# Side-chain swaps in a minibinder against a PIN domain nuclease

The binder covered a mostly helical surface of its target, a PIN domain nuclease from a Methylococcaceae toxin-antitoxin system. Aliphatic and aromatic side chains made up much of that surface, with a few polar and charged ones among them. Every structure and binding outcome described here was computed, and none was measured.

Target sequence: MRYLLDTHTLIWFLEGDHRLSAAANDIVSDADNDIYVSIVSLWEMAIKISLGKLQLSQSLEQVIEQLGQQNITLFEVHPTHVLTVLSLPFEHRDPFDRLLIAQALVEDMKFISNEALFLRYGVDRVW

Starting binder, 64 residues in two helices: SDEEREQLIAELEALREEAGAMIEEFEEDPDAGFSPVEKRLFYSLYEGLGEMLEALEEEEEAEQ

Folding the sequences together gives this model.
């Protein structure tokens, strides 16, 4: 199965935070699953760290290294992802969240997120 | 709707402006404490937001 992490799920996984559900932790830790992280999540993290709104126990360099060590694929934004944002049901949501949802839909990935409201966009949410 | 699109554009423009300010900071002071990875991420963000804004403008033009 192919899974995309939302930004909070990624952060909780990296930090060993108990807010990560047992199901989400099992999915990310299962070597038979294909786990993806979008560059969008790294963008959001970089902004929040620079603004003092997010603190991690490790640097962004270490985060990227850890993704590689755990065979988590970091992938980019393509024009089809951006255009798909326009077709989403219009909720007043963070543009990073909307782009992640669009990527999950376009790439046919399950979306690991604690936010049940994202089901309104038609994404296959798992938690 | 046109209002929802304008709100999204405004949020993306604000984020791009913030990314640009960070880029100006580390270009003016190489010792500002930004790592090479962080610098690349801010450049990537600035360019990606620009592409998003361009795509939204092209879609609006096509609808007219």
């Amino acid at each position: 199965m192919r899974y995309l992490l939302d930004t909070h799920t990624l952060i909780w996984f990296l930090e060993g935070d108990h807010r990560l559900s047992a199901a989400a932790n099992d999915i990310v830790s299962d070597a038979d699953n294909d786990i993806y992280v979008s560059i969008v999540s790294l963008w959001e993290m970089a902004i929040k760290i620079s603004l003092g709104k997010l603190q991690l126990s490790q640097s962004l360099e270490q985060v990227i290294e850890q993704l590689g060590q755990q065979n988590i694929t970091l992938f980019e934004v393509h024009p089809t992802h951006v255009l798909t944002v326009l077709s989403l049901p219009f909720e007043h949501r963070d543009p990073f969240d909307r782009l992640l949802i669009a990527q999950a839909l376009v790439e046919d990935m399950k979306f690991i997120s604690n936010e049940a409201l994202f089901l309104r966009y038609g994404v296959d949410r798992v938690w | 709707s046109d209002e929802e699109r304008e709100q999204l554009i405004a949020e993306l423009e604000a984020l791009r402006e913030e990314a640009g300010a960070m880029i100006e900071e580390f270009e003016e002071d190489p010792d500002a404490g930004f790592s090479p990875v962080e610098k690349r991420l801010f450049y990537s963000l600035y360019e990606g937001l620009g592409e998003m804004l361009e795509a939204l403008e092209e879609e609006e033009e096509a609808e007219q």

Each mutant was made from the best design so far and compared with it. Target residues are always labelled as such, and all others belong to the binder.

Mutant 1. As a result of E38Q, predicted affinity held about level. E38, on helix 2, had only grazed target L60. The mutant could not be placed reliably on the target, so the contacts gave no explanation. The starting design was retained.

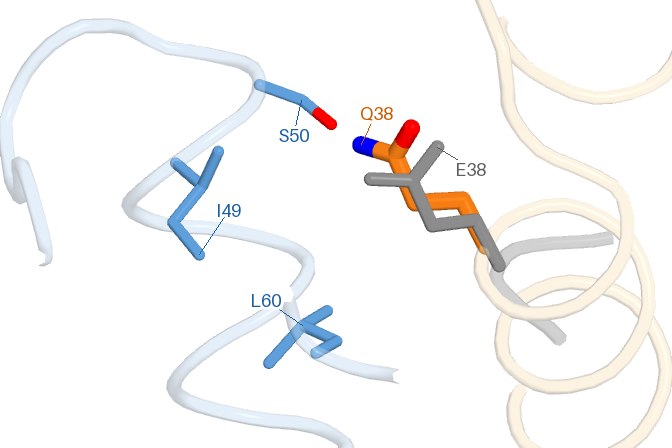
E38Q, with the old side chain in gray, the new one in orange, and target I49, S50 and L60 in blue. Dashes in these pictures mark polar contacts in a single prediction; only those that persist from model to model count as bonds in the text.

Mutant 2. With L45K and A55G, both on helix 2, the modelled grip on the target loosened. L45 had rested against target W43 and I47, while A55 had brushed target V82 and L83. No dependable pose emerged for the mutant. A charge beside nonpolar side chains and a helix-weakening glycine were both plausible costs, and neither swap was kept.

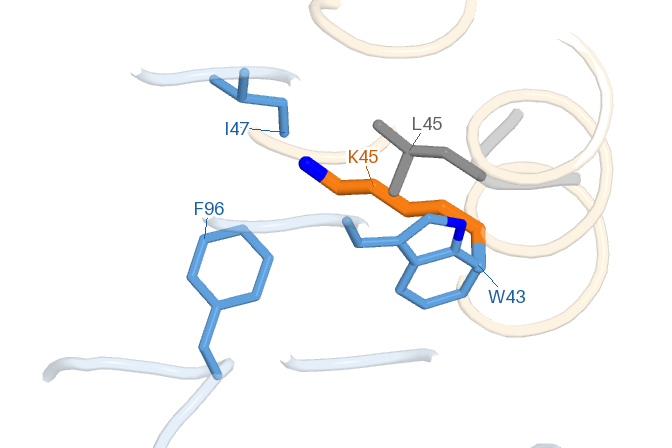
L45K with target W43, I47 and F96.

Mutant 3. Following A55V and E59Y, the complex showed improved predicted binding. Near the end of helix 2, V55 packed against target P79, V82 and L83, where alanine had scarcely reached the last two. Y59 kept the glutamate's contact with target L86 and added target L83. Elsewhere, R5 gained target L86, L8 gained target V85, and V37 gained target L60. The added nonpolar surface probably covered the aliphatic patch better, though neither swap could be credited alone. This became the best design so far.

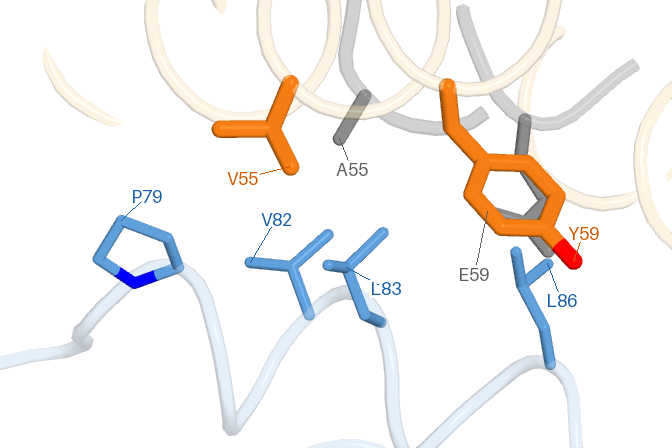
A55V and E59Y with target P79, V82, L83 and L86.

Mutant 4. With L56M on helix 2, the binder was predicted to bind much like the best design so far. Methionine lay against target V82 and L86, as leucine had, which suggested that either nonpolar chain suited the site. L12 settled against target P95, but contacts were lost between L8 and target V85, M52 and target V77, and V55 and target P79. L56 stayed.

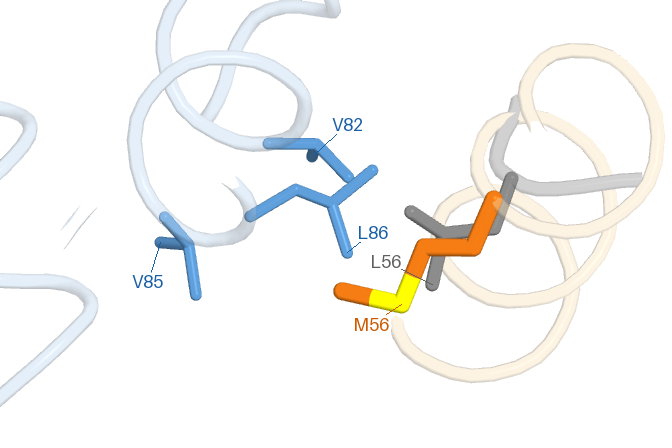
L56M with target V82, V85 and L86.

Mutant 5. L12F, V55T and L56H rendered the binder far less sticky toward the target in the prediction. L12, on helix 1, had just reached target P95, while V55 and L56 together had covered target P79, V82, L83 and L86. The new contacts could not be established. Making two neighbours more polar over an aliphatic patch was a likely cost, and all three swaps were dropped.

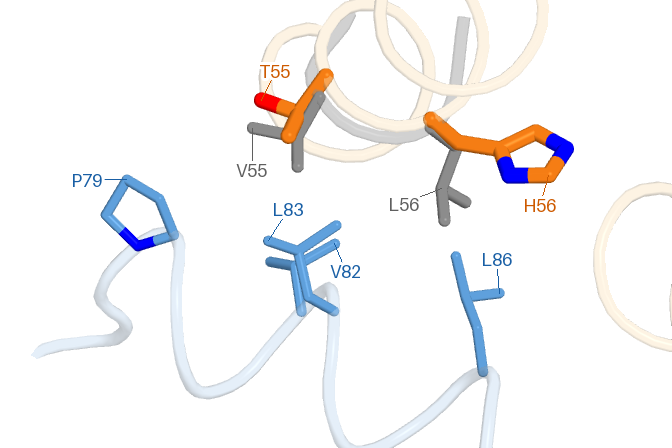
V55T and L56H with target P79, V82, L83 and L86.

Mutant 6. As a result of E38Q, now made alongside V55 and Y59, predicted affinity increased greatly. Glutamate had only skimmed target I49 and L60, whereas glutamine packed against target L60 and hydrogen-bonded to the backbone of target A46. An amide can donate a hydrogen bond to a backbone carbonyl, which a carboxylate cannot, and it is easier to bury. The same swap had made little difference in mutant 1, so its benefit may have depended on the rest of helix 2 being well seated. Q38 was carried forward.

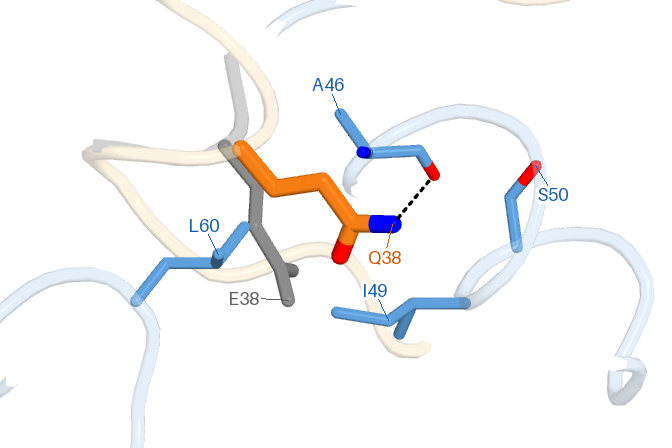
E38Q with target A46, I49, S50 and L60.

Mutant 7. The modelled grip of the mutant carrying L12F, M22Q and V55A loosened sharply. On helix 1, position 12 traded a faint touch on target P95 for packing against target L99, while position 22 gave up target L51 and merely grazed target S50. A55 only brushed target P79 and L83, where valine had packed against both and against target V82. That thinner coverage was a plausible cause, although it was not tested alone. None of the swaps was kept.

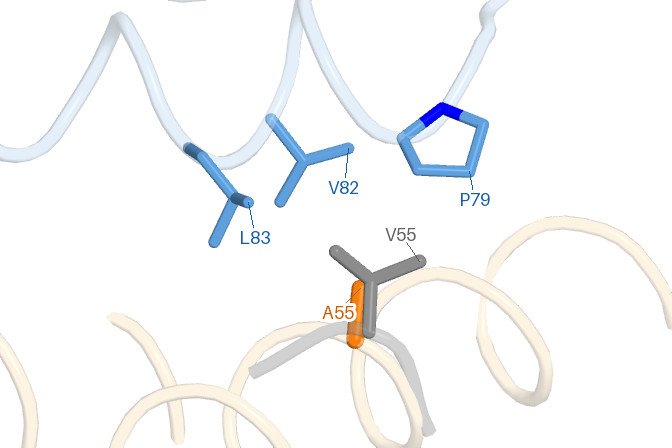
V55A with target P79, V82 and L83.

Mutant 8. Following F34Y, L41V and L56K, the complex showed severely impaired predicted binding. F34, in the loop between the helices, had lightly touched target S50. L41 had lain against target L42 and A46, and L56 against target V82 and L86. The mutant's placement was uncertain, but valine may have been too short at 41, and lysine would have brought charge to a nonpolar site. Mutant 6 remained the best design so far.

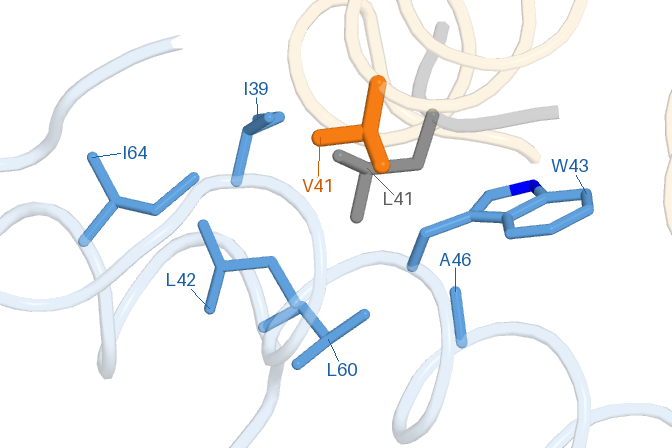
L41V with nearby target residues including L42, W43, A46 and L60.

Mutant 9. With R5V, Q7R and L12F, all on helix 1, the binder was predicted to bind more tightly. Positions 5 and 7 kept their respective partners, target L86 and F90. F12 packed against target L99, where leucine had made only a glancing contact with target P95. The larger ring may have filled the space better, but its share of the gain was not isolated. If it helped, the accompanying swaps in mutants 5 and 7 had outweighed it. All three swaps were carried forward.

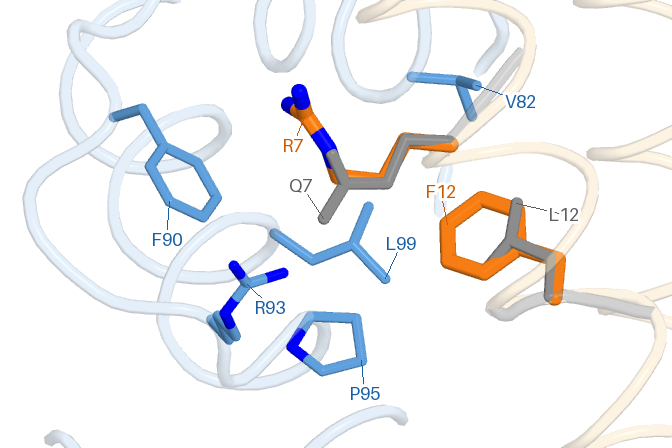
Q7R and L12F with target V82, F90, R93, P95 and L99.

Mutant 10. P36V, V37Y and M52Q left the modelled binder much less sticky. At the start of helix 2, P36 had grazed target E61, and V37 had packed against target L60 and E61, with a backbone hydrogen bond to the latter. M52 had nestled among target W43, V77, V82 and L99. No trustworthy pose was found. A polar amide in that hydrophobic cluster could have been costly, as could the bulk of Y37. The swaps were discarded.

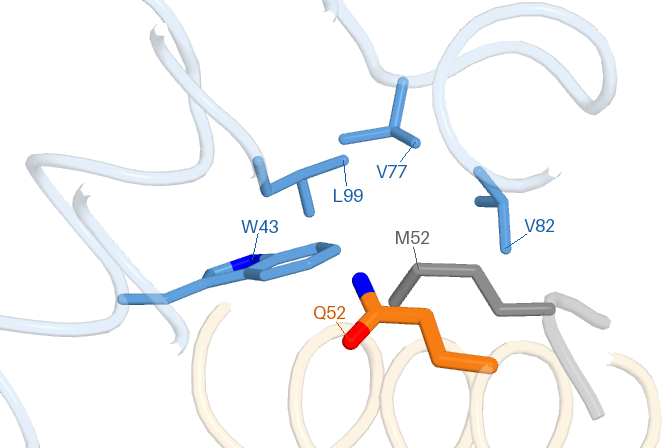
M52Q with target W43, V77, V82 and L99.

Mutant 11. As a result of F12R alone, predicted affinity fell steeply. The phenyl ring had rested on target L99, and the arginine mutant had no well-defined pose. A charged group probably could not make up for lost hydration in such nonpolar surroundings. F12 stayed.

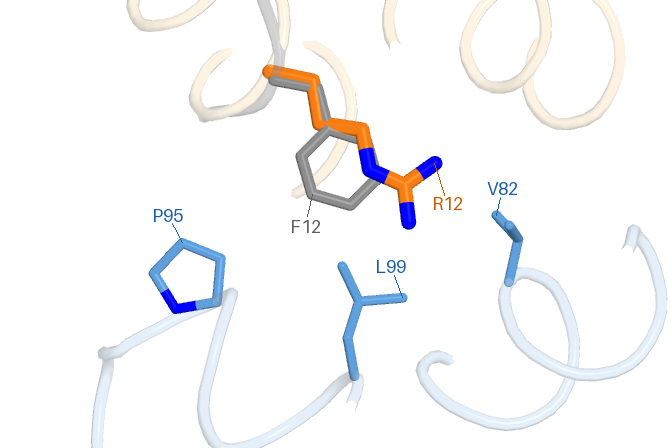
F12R laid onto the earlier design's pose, with target V82, P95 and L99.

Mutant 12. The computed grip of the V55E mutant slackened greatly. Valine had contacted target P79, V82 and L83, and glutamate kept only the first. Although E4 gained target F90, E11 lost its salt bridge to target R98, and Q38 lost both its hydrogen bond to target A46 and its contact with target L60. A carboxylate on the aliphatic patch seemed to unsettle even distant parts of the interface. V55 was retained.

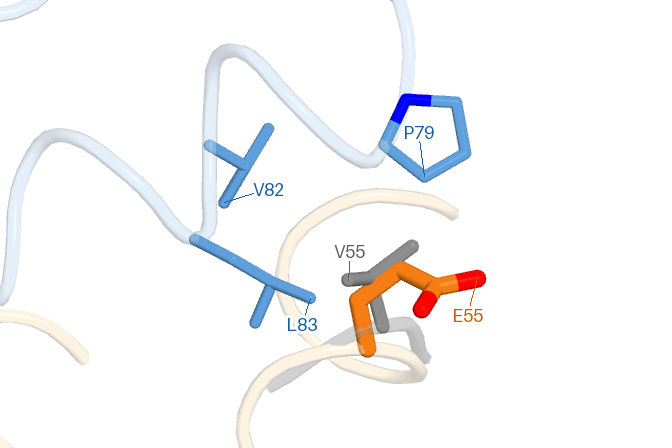
V55E with target P79, V82 and L83.

Mutant 13. Following S44W, the complex showed far weaker predicted binding. S44, on helix 2, had hydrogen-bonded to target W43. The mutant could not be positioned with confidence, but it lacked the hydroxyl and probably had too little room for an indole ring. The swap was dropped.

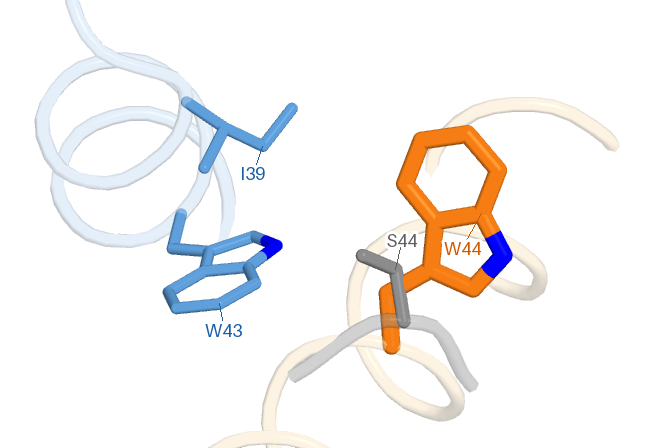
S44W with target I39 and W43.

Mutant 14. With E4A, M22Q and E51R, the binder was expected to bind more tightly. The contacts did not explain this. Position 4 brushed target L86 before and after, position 22 went from grazing target S50 and L51 to grazing only the serine, and position 51 on helix 2 had no consistent partner in either form. This became the best design so far, with all three swaps kept.

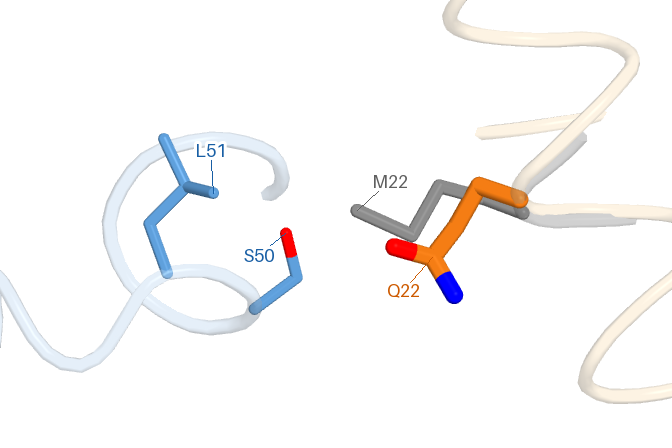
M22Q with target S50 and L51.

Mutant 15. R7K, L41F and V55M made the binder far less sticky in the model. In the best design so far, R7 had formed a salt bridge with target E91, L41 had sat against target L42 and A46, and V55 had covered target P79, V82 and L83. The mutant's contacts were unresolved. Each swap preserved charge or nonpolar character, so size and shape probably mattered at one or more of these sites. None was kept.

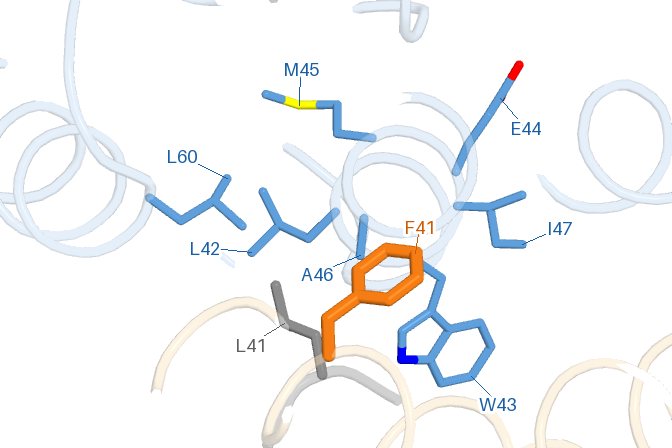
L41F laid onto the earlier design's pose, with target residues including L42, W43, A46 and L60.

Mutant 16. As a result of E11V, L15I and Q38L, predicted affinity dropped sharply. On helix 1, E11 had packed against target P95 and paired with target R98, while L15 had leaned on target F96. No reliable pose remained. Valine could not form the salt bridge, and leucine could not replace the hydrogen bond from Q38 to target A46. Either loss, or the altered branching at 15, might have been responsible. The swaps were discarded.

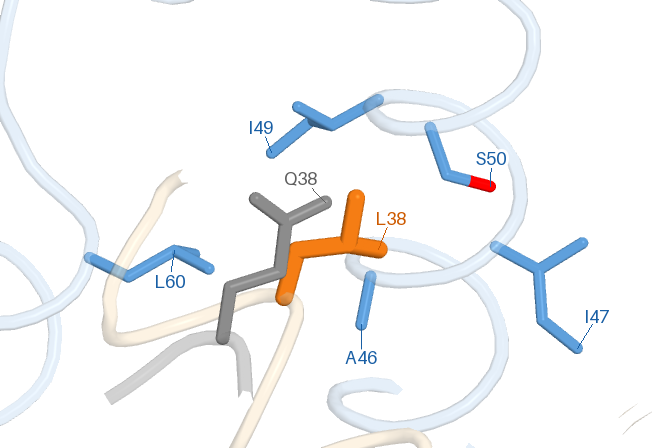
Q38L laid onto the earlier design's pose, with target A46, I47, I49, S50 and L60.

Mutant 17. With V37R and Q38V, the modelled grip loosened. Position 37 moved from target L60 and E61 to target I64. V38 packed against target L60 and E61 but lacked the hydrogen bond to target A46. New contacts joined E18 to target I47, Q22 to target S50, and L41 to target W43. The extra packing apparently did not offset the missing bond or the arginine at 37, and neither swap was kept.

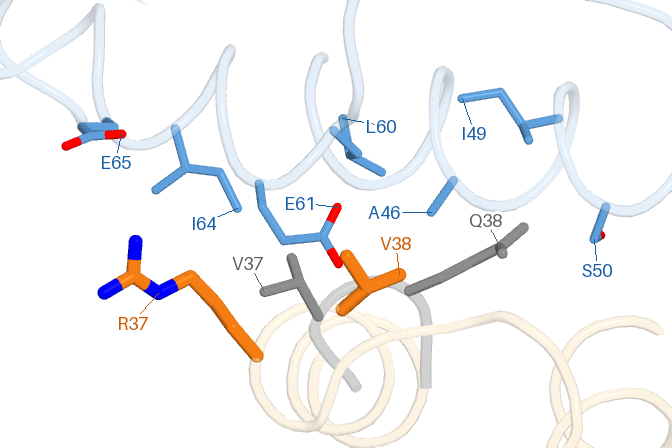
Q38V and V37R with target residues including A46, L60, E61 and I64.

Mutant 18. Following P36L, Q38W and L45Y, the complex showed greatly impaired predicted binding. Position 36 still only grazed target E61, and Y45 kept leucine's partners, target W43, I47 and F96. W38 lay against target I49, S50 and L60 without the backbone hydrogen bond. E11 also lost its salt bridge to target R98, and L15 lost target F96, so the larger rings may have shifted helix 1 on the target. These swaps were dropped.

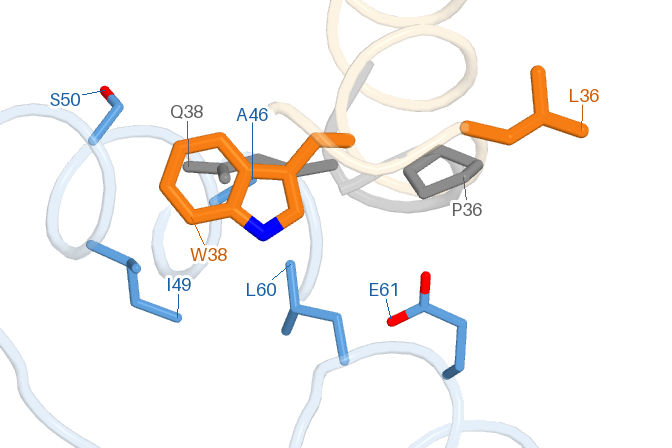
Q38W and P36L with target A46, I49, S50, L60 and E61.

The best design overall was mutant 14, which carried E4A, R5V, Q7R, L12F, M22Q, E38Q, E51R, A55V and E59Y. It was predicted to bind far better than the start, with a confidently modelled interface.

Final sequence: SDEAVERLIAEFEALREEAGAQIEEFEEDPDAGFSPVQKRLFYSLYEGLGRMLEVLEEYEEAEQ

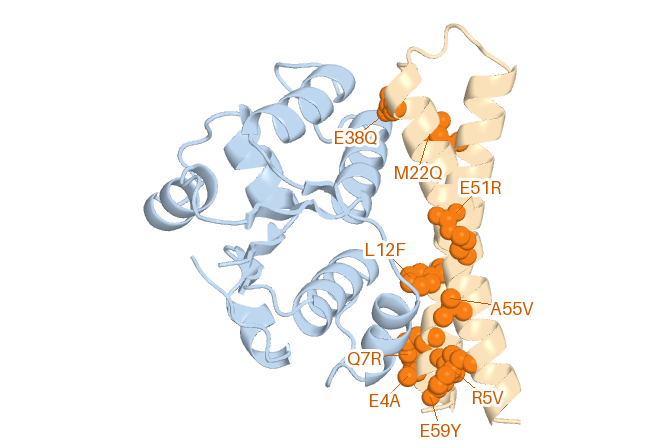
The whole final complex, with the target in pale blue, the binder in pale orange, and side chains that differ from the start as orange spheres.

Taken together, the predictions favored a closely fitted nonpolar face on helix 2. L41, F42 and L45 covered the target helix around W43, A46 and I47, and M52 sat among target W43, V77, V82 and L99. The patch from target P79 to L86 suited valine at 55, leucine or methionine at 56, and tyrosine at 59. Helix 1 extended the face with V5 and L8 on target L86, F12 on target L99, and L15 on target F96.

They also favored polar side chains with a definite partner: glutamine at 38 for the backbone of target A46, and a small serine at 44 for target W43. The salt bridges from E11 to target R98 and from R7 to target E91 were part of the favored design, though neither was tested alone. The clearest things to avoid, each predicted from a single swap, were arginine at 12, glutamate at 55 and tryptophan at 44. Combined swaps argued more tentatively against replacing Q38, resizing L41 or V55, or putting polar side chains at 45, 52 and 56.